Designing a nanobody against a bacterial SH3 domain protein

The target is an SH3 domain-containing protein from Pseudomonadota, possibly just one domain of it. The site spans strands and loops rich in aromatic side chains, along with several glutamates and an arginine.

Target sequence: MHYEVIQRHRSEYPAPITFSRGAPLFVGERYEGAEGWEDWYFCSTPGQREGWVPAQVFNMTAPGAGVAMEDYTARELDVEVGERLEGGRELGGWLWCSRTGGEAGWVPLDCLQEVSA

Starting nanobody, 125 residues: EVQLVESGGGLVQPGGSLRLSCAASGFTISLHVMSWVRQAPGKGLEWIGRIGLTGSTDYNPSLKSLVTISRDNSKNTLYLQMNSLRAEDTATYYCAKIKVTRIGPGEAVDIFDYWGQGTTVTVSS

Here is the predicted structure of the unmutated complex.
């Protein structure tokens, strides 16, 4: 799918939560998704700030603790109005987007409009 | 019911130290980001610092050398240690539970969800 940026998005998220499969997680507050939406947990890894993690990417191993079952990153993509992006996975009102040349990250759907290829 | 009760305030001389406590009930503090803030008379709120899920802390750069945030998870209690107090540190001090206003990937945006009635610290000769 192709998208055009209709609202600028900037992130000041200097160290987005990022982990590989097998990483240990501290698991905090749960946000229960609305019907049809995934649940999220507010998690941390050693040396990183907290971030929302979708429930499907980790397993709880004990109260407050889990292990990553897949790679995940909360990295955002800075975008300007008028840019064209390729969209991939959608999570919780965010779209995983990439530029020509390979830079990728999450962009809020509210900043994007689907366009014909 | 979520409650936060600050204590340990009072009158202290310049250069002195105090430890403030925040007893939490209705939730588990180790599952949330917790913060301390203060409000001097006639002034706006000033962020002091935070303690995260791992126990790691971040501080307002202007206060970093004067304060230490800690917690005791077994007592569900947050602490603020303050040293080398000055008259300008006179304020009401609040602990706060953080609410995250944007769910999903991307930067979590912190706002204060619940906070207590505060405890007053007066620094005076």
């Amino acid at each position: 799918m192709h998208y055009e940026v209709i609202q600028r998005h900037r992130s000041e998220y200097p160290a987005p939560i990022t982990f590989s499969r097998g990483a240990p997680l501290f698991v905090g507050e749960r946000y229960e998704g609305a019907e049809g939406w995934e649940d999220w947990y507010f998690c941390s890894t050693p040396g990183q700030r907290e971030g929302w993690v979708p429930a499907q990417v980790f397993n709880m191993t004990a109260p407050g603790a889990g292990v990553a079952m897949e790679d995940y990153t909360a990295r955002e993509l800075d975008v300007e109005v008028g840019e064209r992006l390729e969209g991939g996975r959608e999570l919780g009102g965010w779209l995983w987007c990439s530029r020509t040349g390979g830079e990728a990250g999450w962009v809020p759907l509210d900043c994007l409009q689907e366009v014909s290829a | 019911e979520v409650q936060l009760v600050e204590s340990g305030g009072g009158l202290v001389q310049p250069g002195g130290s105090l430890r403030l406590s925040c007893a939490a009930s209705g939730f588990t503090i180790s599952l949330h980001v917790m913060s301390w803030v203060r409000q001097a008379p006639g002034k706006g709120l000033e962020w002091i610092g935070r303690i995260g899920l791992t126990g790691s802390t971040d501080y307002n750069p202007s206060l970093k050398s004067l304060v230490t945030i800690s917690r005791d998870n077994s007592k569900n209690t947050l602490y603020l240690q303050m040293n080398s107090l000055r008259a300008e540190d006179t304020a009401t001090y609040y602990c706060a539970k953080i609410k995250v206003t944007r769910i999903g990937p991307g930067e979590a945006v912190d706002i204060f969800d619940y906070w207590g009635q505060g405890t007053t610290v007066t620094v005076s000769s």

All structures and outcomes here are computed predictions, and none was measured. Numbering runs sequentially along each chain, without an antibody scheme. Each step mutates the parent sequence, the best binder so far, and is judged against it.

At the start, the binder's CDR1 loop meets target Glu29, CDR2 pairs charges with target Arg49 and Glu50, and CDR3 lies across target aromatics including Trp40, Trp52 and Trp94.

The first mutation, G106E in CDR3, is predicted to weaken binding. The glycine only grazes target Tyr13, Ala74, Glu76 and Trp94, and the variant has no reliable pose. A glutamate may crowd this spot or repel Glu76.

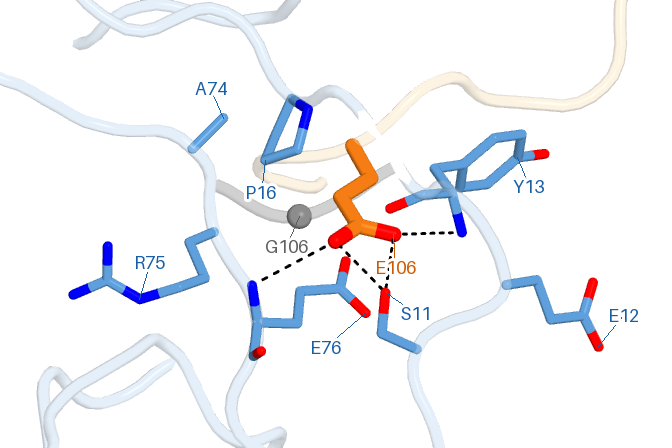
G106E near target Tyr13, Ala74 and Glu76, with the old residue gray, the new one orange and the target's residues blue. The close-ups each come from a single predicted structure, whose polar contacts are dashed; the description keeps to bonds found in a majority of the models.

Combining D58Q in CDR2 with A108V in CDR3 has a negative predicted effect. Binder Asp58 forms a salt bridge with target Arg49, while binder Ala108 rests on target Phe42. The variant cannot be placed confidently, and either the lost charge or the added bulk could be responsible.

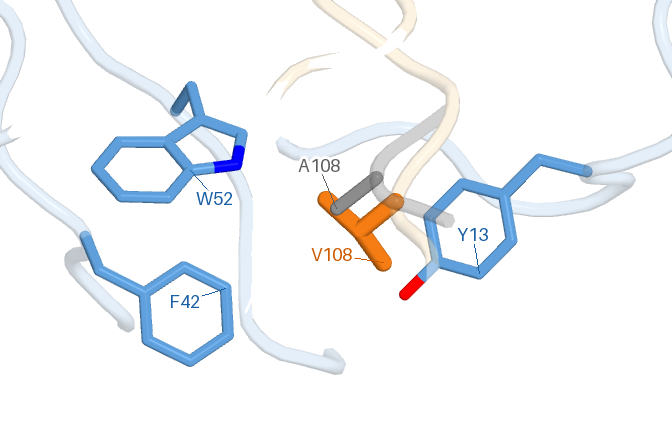
A108V beside target Tyr13, Phe42 and Trp52.

D58G alone is predicted to weaken binding. The pose is uncertain, but glycine cannot keep the salt bridge to target Arg49, which suggests that this pairing is useful.

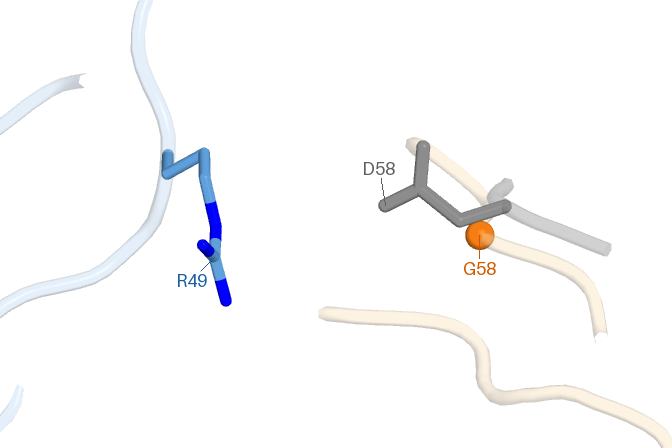
D58G beside target Arg49.

For R50Y in CDR2, the predicted effect is negative. Binder Arg50 sits near the like charge of target Arg49 but forms a salt bridge with target Glu50. Neutral tyrosine gives no dependable pose, so the attraction probably outweighs the repulsion.

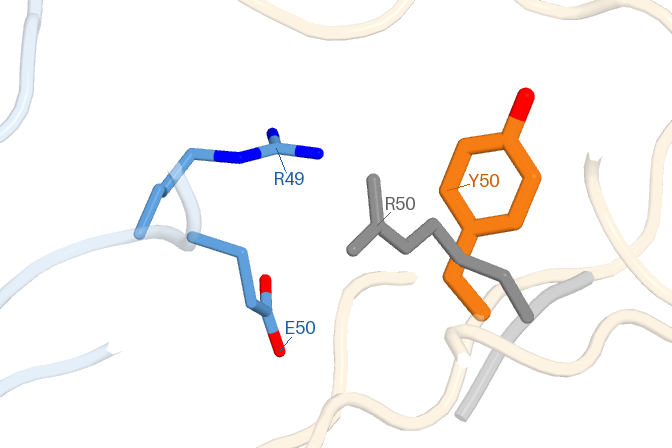
R50Y with target Arg49 and Glu50.

P105Y in CDR3 is predicted to strengthen binding greatly. The proline lies against target Trp40, Trp94 and Trp106. Tyrosine keeps those partners, adds target Tyr72, Ala74 and Glu76, and makes a hydrogen bond to Tyr72 and a backbone one to Glu76. A large ring with a polar tip seems well suited to this aromatic pocket.

Elsewhere, binder Val33 and Leu53 gain packing against target Phe42, while binder Leu31 and Arg102 lose backbone hydrogen bonds. P105Y enters the parent sequence.

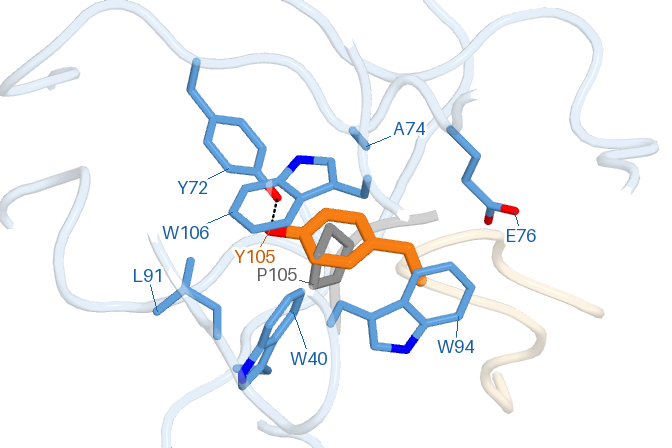
P105Y among target Trp40, Tyr72, Glu76, Trp94 and Trp106.

G52D in CDR2 is predicted to weaken binding. Where glycine just brushes target Glu50, aspartate presses a like charge against it. Neighboring binder Leu53 loses some packing and its backbone hydrogen bond to Glu50, suggesting that repulsion or crowding displaces the loop.

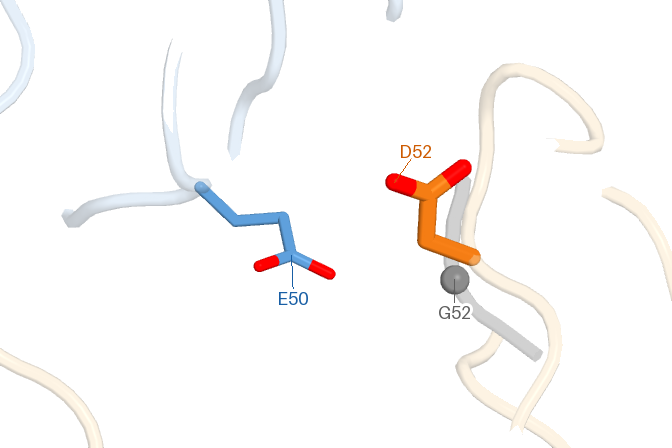
G52D beside target Glu50.

Together, R102M and Y105P in CDR3 have a negative predicted effect. Methionine keeps arginine's contacts with target Tyr31 and Trp52 and trades Trp37 for Trp40. Proline gives up the packing and hydrogen bond with target Tyr72, and new backbone hydrogen bonds along the loop apparently do not compensate.

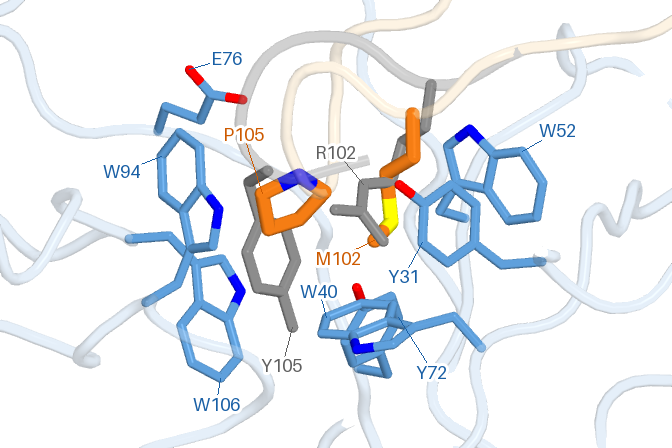
R102M and Y105P with target Tyr31, Trp40, Trp52 and Tyr72.

R102W with Y105V is predicted to weaken binding sharply, and no trustworthy pose emerges. Valine lacks the reach and hydroxyl that tyrosine offers target Tyr72, and tryptophan may be too bulky beside target Tyr31. This step cannot separate the two.

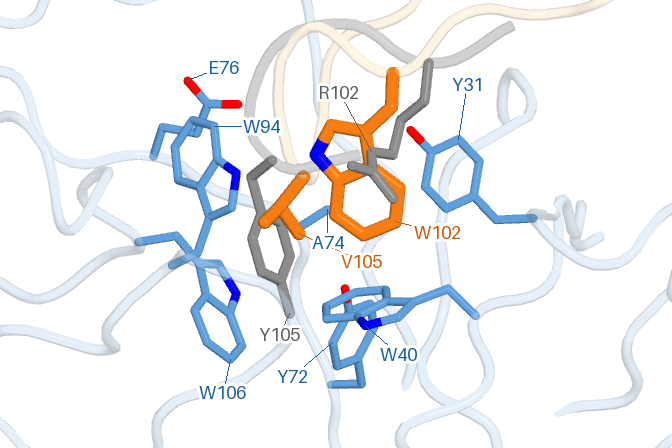
R102W and Y105V with target Tyr31, Trp40, Tyr72 and Trp94.

The predicted effect of R102N plus G104D is strongly negative. In the parent sequence, Arg102 lies along target Tyr31, Trp37 and Trp52, and binder Gly104 skims target Glu76 and Trp94. The variant's placement is unresolved, but asparagine may be too short, and aspartate may repel Glu76 or restrict the loop.

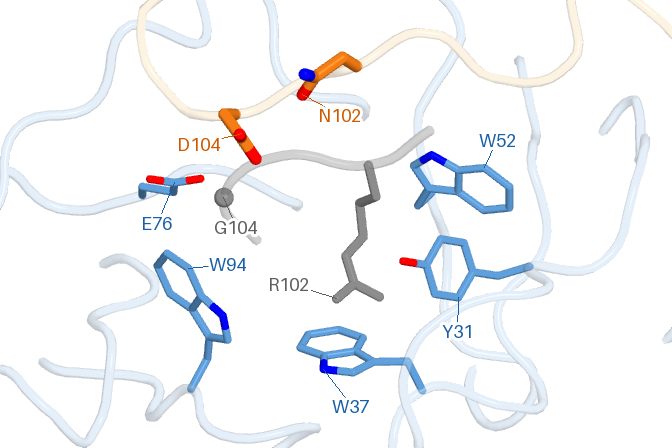
R102N and G104D laid onto the earlier design's pose, near target Tyr31, Trp52, Glu76 and Trp94.

L53M in CDR2 is predicted to weaken binding greatly. Leucine nestles against target Phe26, Gly28, Phe42, Cys43 and Glu50, with a backbone hydrogen bond to Glu50. Methionine retains only Phe42. Both side chains are hydrophobic, so leucine's branched shape probably matters.

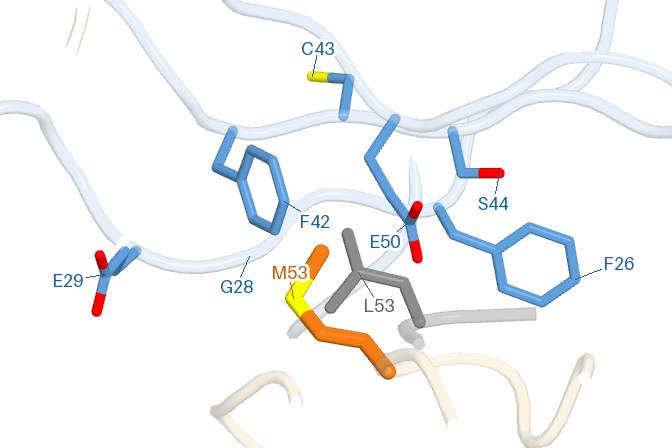
L53M among target Phe26, Gly28, Phe42, Cys43 and Glu50.

R102K has a positive predicted effect. Lysine keeps the charge and the packing against target Tyr31 and Trp52, while exchanging Trp37 for Trp40. Methionine reaches the same partners, though alongside another mutation, so contacts alone do not settle the cause. A slim, positively charged chain may suit these rings. The parent sequence takes on R102K.

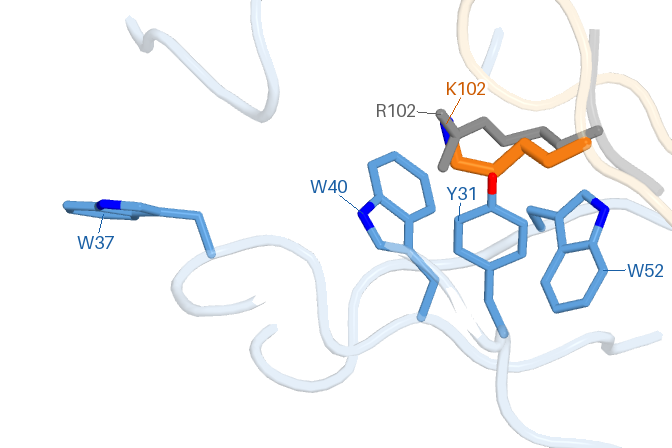
R102K with target Tyr31, Trp37, Trp40 and Trp52.

Pairing K102I with Y105W is predicted to weaken binding. Isoleucine contacts target Trp37 in place of Trp40. Tryptophan reaches target Trp37 and Leu91 and still hydrogen bonds to Tyr72, but no longer packs against it. Binder Val100 also loses its packing with target Glu29. The lost charge, the larger ring or both may be at fault.

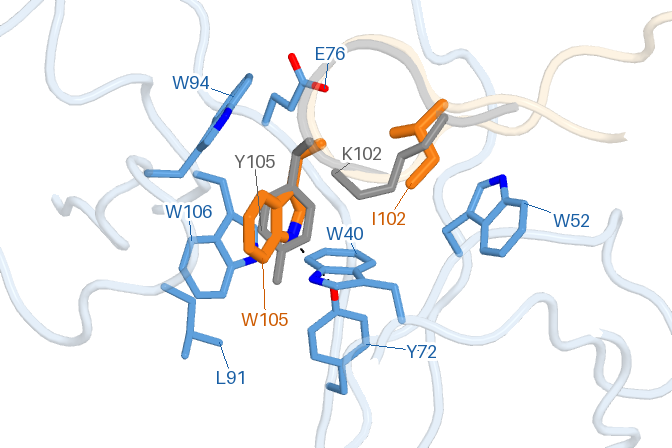
K102I and Y105W with target Trp40, Trp52, Tyr72 and Leu91.

For L31H in CDR1 with I98S in CDR3, the predicted effect is negative. Histidine settles against target Gly64, which leucine only grazes, while binder position 98 stays at the fringe of target Glu29. Binder Leu53 loses its packing with target Gly28, but these small shifts offer no clear explanation.

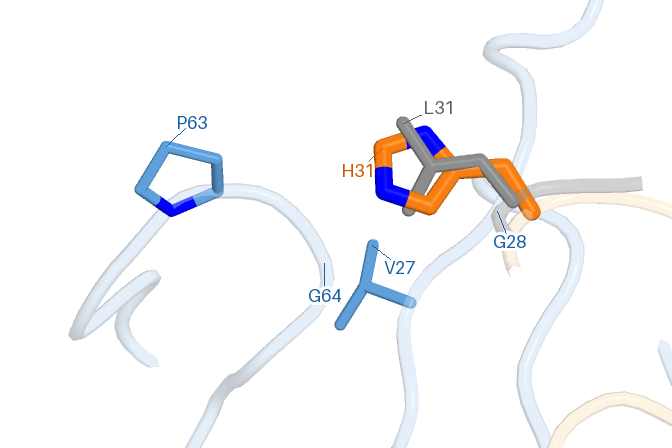
L31H near target Val27, Gly28, Pro63 and Gly64.

L31N with Y105P is predicted to weaken binding severely, leaving no credible pose. Binder Leu31 has only glancing contacts, so removing tyrosine from the target's tryptophan pocket is the likelier cause, though neither mutation is isolated here.

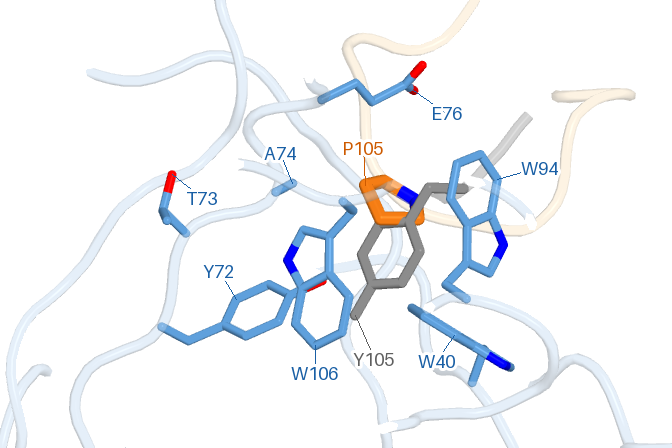
Y105P among target Trp40, Tyr72, Trp94 and Trp106.

S30F in CDR1 leaves predicted binding about the same. Serine has no lasting target contact, and phenylalanine merely brushes target Pro63 and Gly64, probably too lightly to matter. The mutation is not kept.

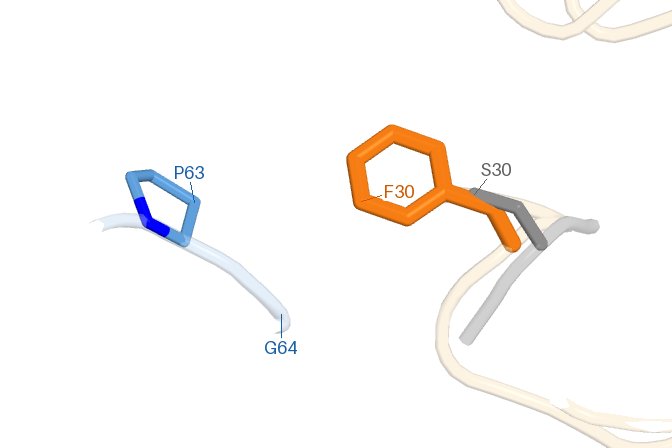
S30F near target Pro63 and Gly64.

The predicted effect of H32Y in CDR1 is roughly neutral. Tyrosine rests against target Glu29, which histidine by now hardly reaches, but the closer contact brings no evident benefit. The parent sequence stands.

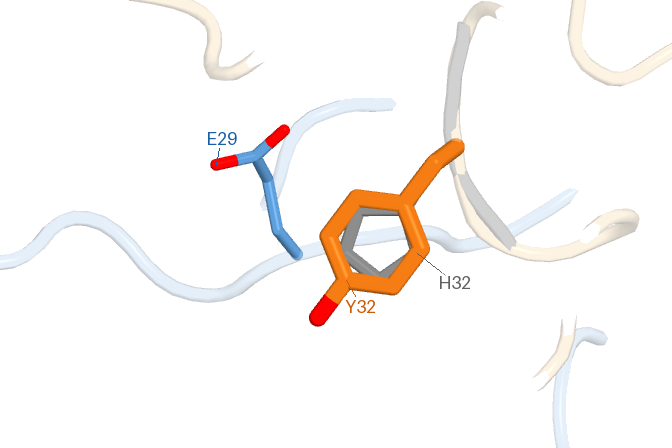
H32Y beside target Glu29.

T54D in CDR2 with D110E in CDR3 is predicted to strengthen binding. Aspartate keeps threonine's packing against target Phe26, and binder position 110, previously without a stable contact, now approaches the target. Both new side chains lie near the like charge of target Glu50, so the contacts do not explain the gain. Both mutations are carried forward, with neither credited alone.

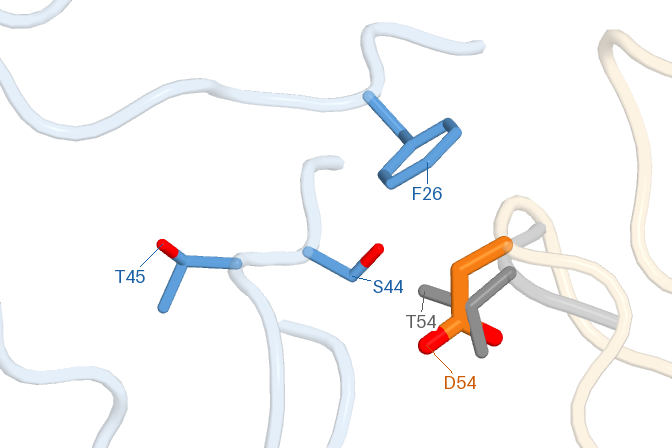
T54D near target Phe26, Ser44 and Thr45.

R50K with Y105G has a strongly negative predicted effect, and the pose becomes unreliable. Glycine removes the ring that fills the target's aromatic pocket. Lysine keeps binder Arg50's charge but may not reproduce its salt bridge to target Glu50, so both could contribute.

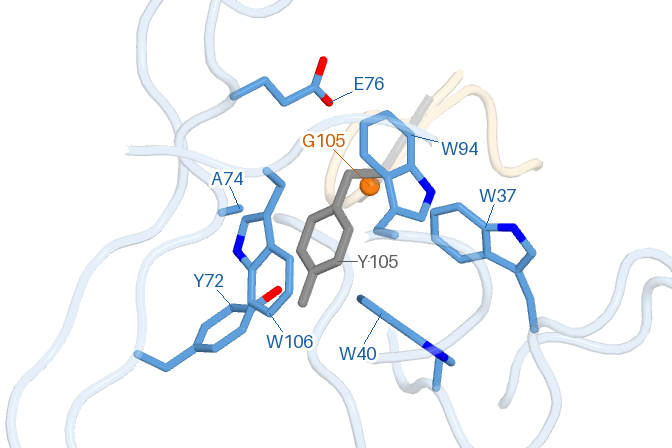
Y105G among target Trp40, Tyr72, Trp94 and Trp106.

The best design carries T54D, R102K, P105Y and D110E. It is predicted to bind far better than the start, with a confidently modelled interface.

Final sequence: EVQLVESGGGLVQPGGSLRLSCAASGFTISLHVMSWVRQAPGKGLEWIGRIGLDGSTDYNPSLKSLVTISRDNSKNTLYLQMNSLRAEDTATYYCAKIKVTKIGYGEAVEIFDYWGQGTTVTVSS

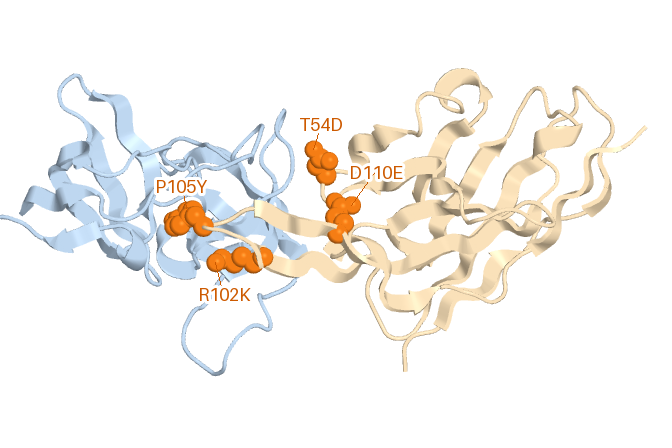
The final complex, with the target pale blue, the binder pale orange and side chains that differ from the start as orange spheres.

Above all, the predictions favor tyrosine at binder position 105, packed among target Trp40, Trp94 and Trp106 and hydrogen bonded to Tyr72. At binder position 102 they prefer lysine, lying against target Tyr31, Trp40 and Trp52. In CDR2 they favor branched Leu53 against target Phe26 and Phe42, and keeping binder Arg50 opposite target Glu50. Binder Asp58, which starts out paired with target Arg49, also looks worth keeping, while binder Asp54 and Glu110 are supported only as a pair.

The predictions argue against acidic replacements for binder Gly52 and Gly106, methionine at 53 and giving up Tyr105, although that was only tried alongside other mutations. Larger aromatics at CDR1 positions 30 and 32 offer no expected gain.